Researcher: The target is the ERV/ALR sulfhydryl oxidase domain of the probable FAD-linked sulfhydryl oxidase R368 from Acanthamoeba polyphaga mimivirus.

Target sequence: GWTFSHAVALGYPINPTEEDKLRYYTFFNSYRYVLPCGKCRINYADHLNKYPLTDEVLSSRENLVKWTIDIHNVVNYYTGKKMLTYPEAIEAIEK

Starting minibinder: NLTEEEQNREVAVAAAEVRRALDEFERAVDARDSEDVIRARDQAVLALLSRFIRRFANNAKGKATFRALFRRLIRISQKLLAQ

The predicted pose of the binder on its target:
């Protein structure tokens, strides 16, 4: 779930190597193939289109964490939940 | 131990292998092939990129080549997602 995805992003190196970038890209990109329902896979692909997992996103831990928050907030929007600012989301993740 | 020149030649050979896999992935995306085919091509590129960077992590040309190949993978993936 989201807790695990945020925890994974917090483990991203501050100065990522090229291998680190590929490893983490592979992890987050794989979701579009492995989520348990077809609607879930389609929705995730749409969210990736809105918030692409780019070289810039993978350039730092800060950027990757922000990216996971952006993706989570899109889900919150479509499920009627409150969208969090970055400080609010970071505080919630760190708890 | 290979000289830097020998390593650079090996980088070029390995890069060609990755480029062929990238070509196949892009072709499948452009053709709007099945999800299973798309996944297989994506996974093949990822596996080759992983082997590539592990092999050439300490070679400057290898790292630069890896970045270019990886950026191409990301561009193909963005094309796929925009469909």
């Amino acid at each position: 779930g989201w807790t695990f995805s945020h925890a994974v992003a917090l483990g991203y190196p501050i100065n990522p190597t090229e291998e680190d970038k590929l490893r983490y890209y592979t992890f987050f990109n794989s979701y579009r193939y492995v989520l348990p329902c077809g609607k879930c896979r389609i929705n995730y692909a749409d969210h990736l289109n809105k918030y692409p997992l780019t070289d810039e996103v993978l350039s730092s831990r800060e950027n990757l964490v922000k990216w996971t928050i952006d993706i989570h907030n899109v889900v919150n929007y479509y499920t009627g939940k409150k969208m969090l600012t970055y400080p609010e989301a970071i505080e919630a993740i760190e708890k | 131990n290979l000289t830097e020149e020998e390593q650079n030649r090996e980088v070029a050979v390995a890069a060609a292998e990755v480029r062929r896999a990238l070509d196949e992935f892009e072709r499948a995306v452009d053709a709007r092939d099945s999800e299973d085919v798309i996944r297989a091509r994506d996974q093949a590129v990822l596996a080759l990129l992983s082997r590539f960077i592990r092999r050439f992590a300490n070679n400057a040309k290898g790292k630069a080549t890896f970045r270019a190949l990886f950026r191409r993978l990301i561009r193909i993936s963005q094309k796929l997602l925009a469909q």

Modeller: All structures and binding effects discussed here are predicted rather than measured.

Researcher: How does the binder mutant with L49M and F66S stack up against the starting design, our first reference?

Modeller: Far behind it, as predicted. In the reference, binder L49 on helix 2 rests against target L22, and binder F66 on helix 3 covers target E18 and L22. The mutant cannot be placed reliably. Trading a ring for a small polar serine probably undermines this hydrophobic patch, though the replacements are not separated.

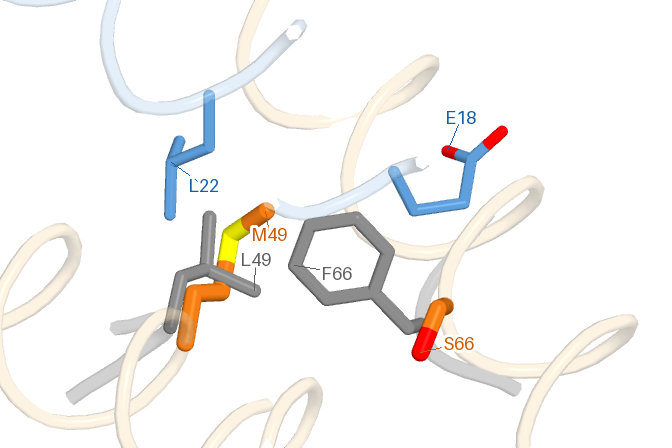
L49M and F66S with target E18 and L22, showing old side chains in gray, new ones in orange and target residues in blue. Here and below, any dashes link polar atoms that lie close in one sampled model; the text follows the consensus of the predictions, so the two can differ.

Researcher: Does F70L bring about stronger binding than the reference?

Modeller: No, predicted binding weakens sharply. Binder F70 on helix 3 sits among target K21, L22, Y25 and L58, and with leucine no dependable binding mode emerges. Both are hydrophobic, so the ring's size and shape seem to matter.

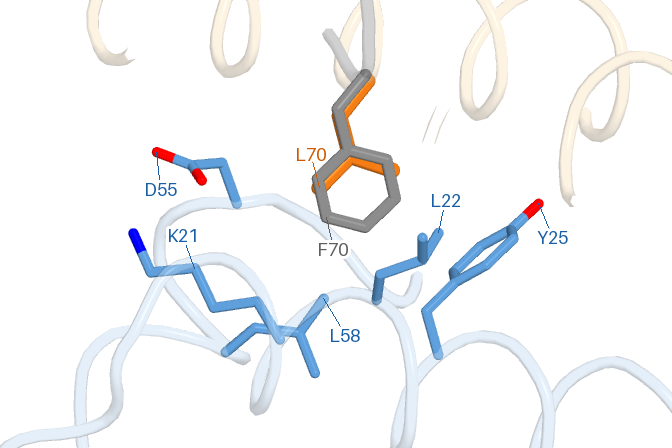
F70L with target K21, L22, Y25, D55 and L58.

Researcher: If a mutant with R39F, D42Q and R67H were built, would it beat the reference?

Modeller: Probably not; it is predicted to fall short, and it docks differently. On helix 2, binder D42 hydrogen-bonds to target N29 and Y33 and forms a salt bridge with R32, whereas neutral glutamine only grazes target Y33 and V34. Binder F39 loses arginine's contact with target Y33, and position 67 on helix 3 leaves its salt bridge with target E18 for R23 and Y24. The lost charge pairs may have helped orient the binder.

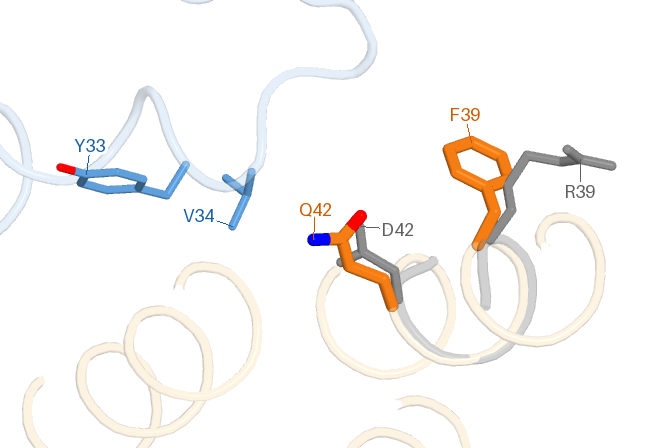
D42Q and R39F with target Y33 and V34, the old binder superimposed on the new pose.

Researcher: Which direction does binding move with A12D, R39Q and Q78D?

Modeller: Downward, in the prediction. Binder position 12 on helix 1 makes no lasting target contact, and Q39 still meets target Y33. On helix 3, the shorter D78 nearly loses target P52. Binder D42 also loses its salt bridge with target R32. These losses may outweigh new contacts from binder R54 and L80 to target E19 and R32.

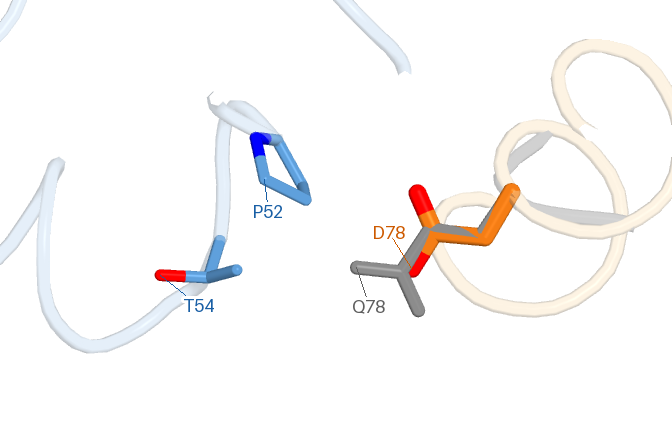
Q78D with target P52 and T54.

Researcher: How does L49W with I53K compare with the reference?

Modeller: It is computed to be far behind. On helix 2, binder L49 originally lies against target L22, and I53 against target E18 and E19. The mutant has no trustworthy placement, so contacts cannot explain the result, although bulky tryptophan may crowd the leucine's site.

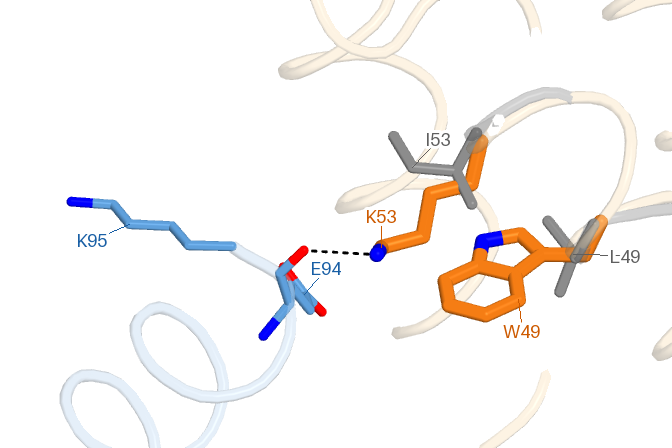
I53K and L49W with target E94 and K95, the old binder superimposed on the new pose.

Researcher: Does I74R strengthen binding over the reference, still the starting design?

Modeller: Yes, stronger binding is predicted, and this mutant becomes the reference. Binder I74 on helix 3 touches target Y25 and T54. Arginine keeps target Y25, reaches L58, hydrogen-bonds to the L53 backbone and forms a salt bridge with D55, though binder L73 slips from Y25. Arginine's long hydrocarbon stem and charged tip appear to suit a hydrophobic site with an acidic rim.

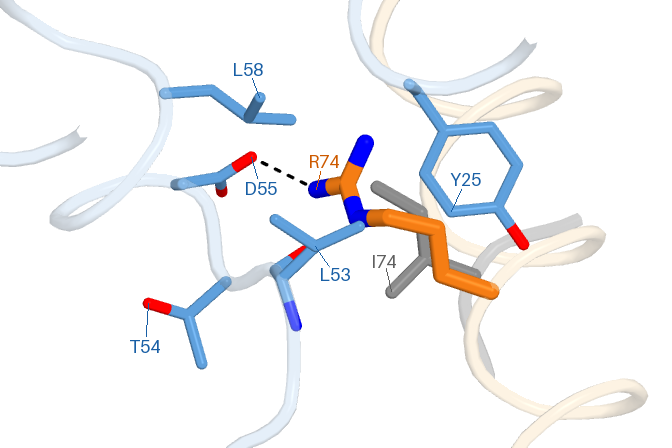
I74R with target Y25, L53, T54, D55 and L58.

Researcher: Would a mutant with A12T, R39M and Q43M, once built, beat that reference?

Modeller: Most likely, by a slight predicted margin, and all three are carried forward. Binder M39 keeps the contact with target Y33, and M43, a turn along helix 2, joins it where glutamine had no stable partner. Binder T12 stays off the interface. Flexible methionines plausibly fit well around the ring, but no replacement is isolated.

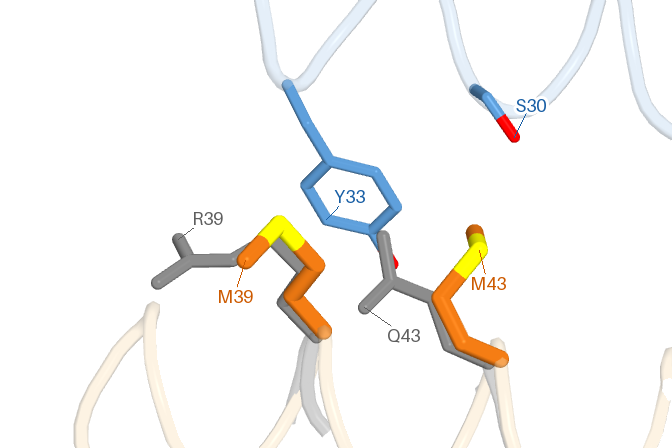
R39M and Q43M with target S30 and Y33.

Researcher: Which way does binding go with V13P, L73A and L80H?

Modeller: Nowhere; the prediction stays flat and the reference stands. On helix 3, binder H80 hydrogen-bonds to target R32, which leucine only brushed, while A73 gives up a faint contact with target Y25. Binder P13 does not engage the target, but proline could strain helix 1, so gains and costs may cancel.

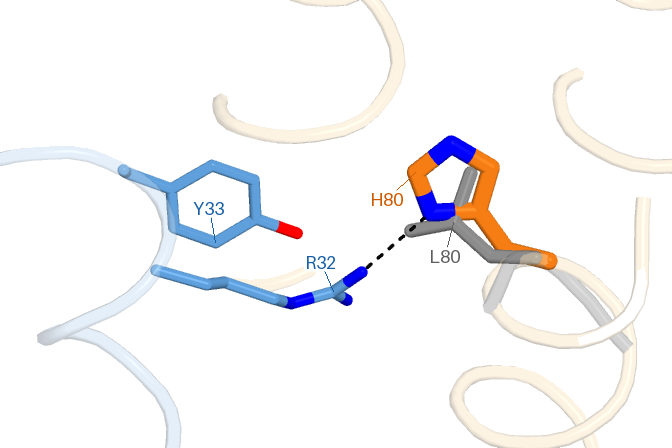
L80H with target R32 and Y33.

Researcher: How does R71T with R74A stack up?

Modeller: Behind the reference in modelled binding. Both binder arginines on helix 3 form salt bridges with target D55, and both bridges vanish. Alanine also loses the target L53 backbone bond and scarcely reaches Y25. Salt bridges gained elsewhere, with target R32 and R41, apparently do not compensate.

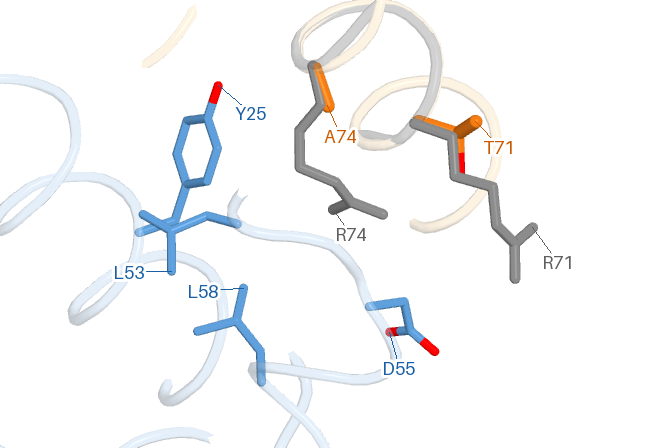
R74A and R71T with target Y25, L53, D55 and L58.

Researcher: Do E35L and A57K bring about stronger binding?

Modeller: No; predicted binding matches the reference, so neither is kept. Binder E35 on helix 2 by now only skims target Y33 and R41, and leucine settles against Y33. Binder position 57, in a loop, has no regular partner either way. The added packing brings no evident gain in this pairing.

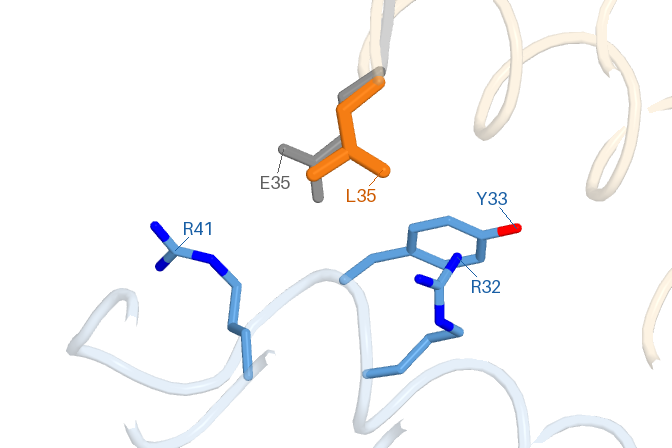
E35L with target R32, Y33 and R41.

Researcher: Assuming E35L were combined with L80H, would that beat the reference?

Modeller: Most likely, yes, though the predicted gain is slight. This is the new reference. Binder L35 and I38 now lean on target Y33, while binder H80 and S77 hydrogen-bond to target R32 and D42 regains its salt bridge there. Each replacement appeared earlier in a level mutant, so either small benefits add up or their earlier companions masked them.

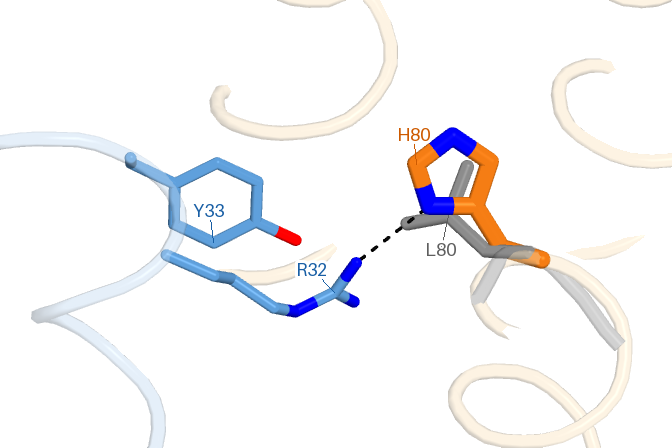
L80H with target R32 and Y33.

Researcher: Where does binding move with L46W and L49M?

Modeller: It is expected to stay flat, leaving the reference unchanged. On helix 2, binder W46 keeps target T26 but exchanges Y25 for L22, while binder M49 loosens from L22. This looks like packing redistributed. It also suggests that F66S was the more damaging partner of L49M earlier, although the backgrounds differ.

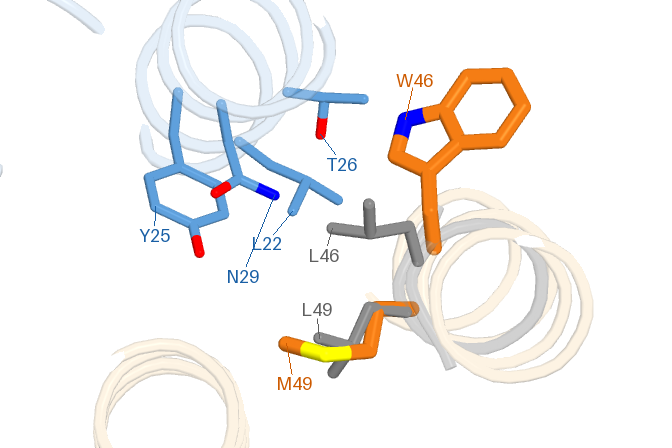
L46W and L49M with target L22, Y25, T26 and N29.

Researcher: How does A82Q fare against the reference?

Modeller: Roughly level in predicted binding, and it is not kept. At the end of binder helix 3, either side chain only grazes target N49, so the position appears peripheral. The salt bridge between binder D42 and target R32 drops out without an evident net cost.

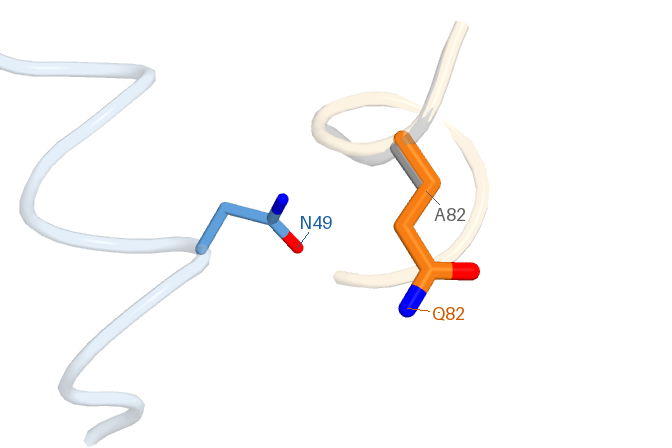
A82Q with target N49.

Researcher: Do L35E, M39E and R74I give stronger binding?

Modeller: No, computed binding weakens greatly. Binder I74 retains target Y25 but cannot bond to D55 or the L53 backbone, and binder R71 loses its salt bridge too. Binder E39 still touches target Y33, but E35 and I38 draw away. Undoing the favorable I74R probably contributes, perhaps alongside placing charges beside the ring.

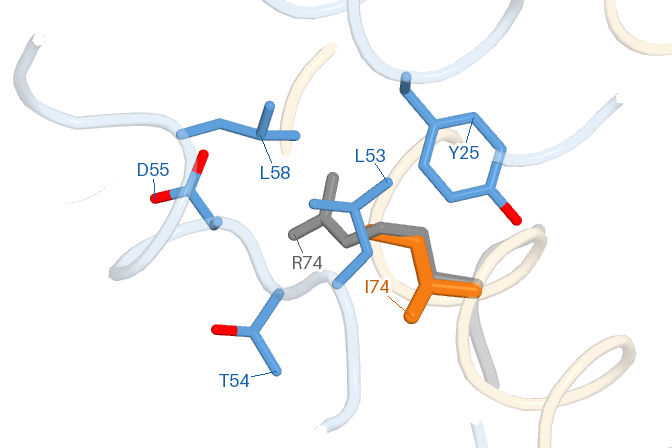
R74I with target Y25, L53, T54, D55 and L58.

Researcher: If built, would a mutant with R54N, R74W and Q78F outdo the reference?

Modeller: Probably not; it is predicted to fall far short. Binder W74 keeps the target L53 backbone bond but lies on P52 and T54. Binder positions 71 and 74 lose their salt bridges to target D55, although binder R67 picks one up, close to the like-charged target K21. Binder F78 loses the hydrogen bond to target N49, and N54 on helix 2 hardly reaches target E19. Any of these could contribute.

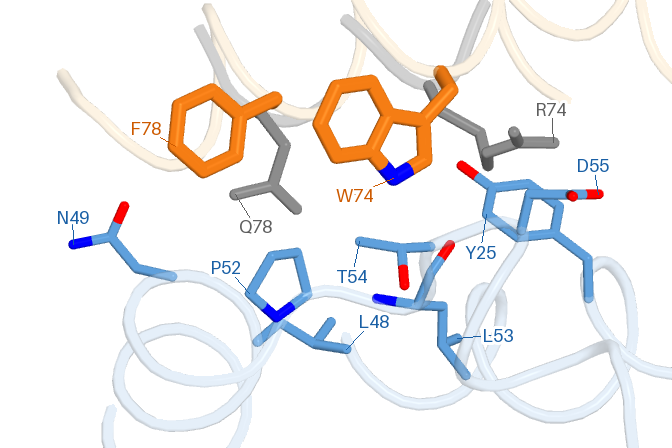
R74W and Q78F with target Y25, N49, P52, L53, T54 and D55.

Researcher: Which direction does binding take with L35F, R74W and H80Y?

Modeller: Steeply downward, as modelled. Binder F35 still meets target Y33, but Y80 loses histidine's hydrogen bond to target R32. With W74, binder positions 71 and 74 again lose target D55, and binder F70 again loses target L58. The repetition suggests that the retained backbone bond cannot substitute for arginine's charge and fit, though R74W never appears alone.

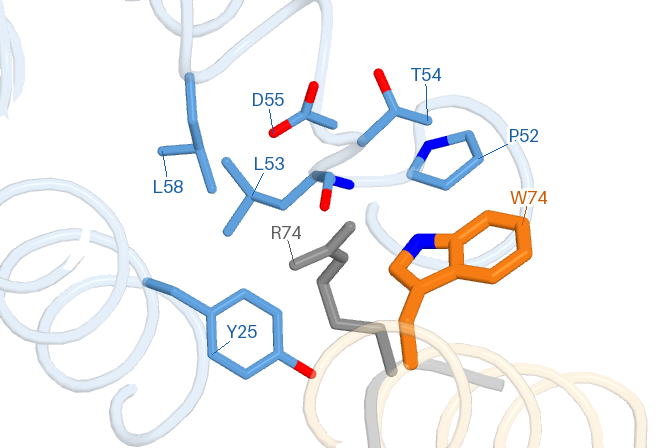
R74W with target Y25, P52, L53, T54, D55 and L58.

Researcher: Which design is best overall?

Modeller: The one carrying A12T, E35L, R39M, Q43M, I74R and L80H. It is predicted to bind far better than the start, with a confidently modelled interface.

Final sequence: NLTEEEQNREVTVAAAEVRRALDEFERAVDARDSLDVIMARDMAVLALLSRFIRRFANNAKGKATFRALFRRLRRISQKHLAQ

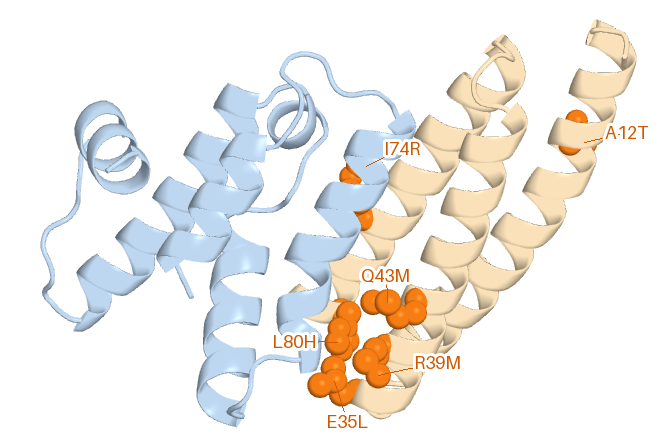
The final complex, with the target pale blue, the binder pale orange and side chains differing from the start as orange spheres.

Researcher: What does this target want from a binder?

Modeller: The predictions favor hydrophobic packing from helices 2 and 3, edged with polar partners. The clearest preferences, from single replacements, are phenylalanine at binder position 70, against target L22, Y25 and L58, and arginine at 74, reaching target D55 and the L53 backbone.

Grouped replacements give more tentative support to binder R71 beside target D55, F66 and an aliphatic residue at 49 against target L22, and Q78 beside target N49 and P52. They also favor leucine or methionine at binder positions 35, 39 and 43 around target Y33, with binder D42 and H80 as polar partners for target R32.

The predictions argue against shrinking binder F66 or F70, putting alanine, isoleucine or tryptophan at 74, removing the charges at 42 and 67 together, or pairing tryptophan at 49 with lysine at 53.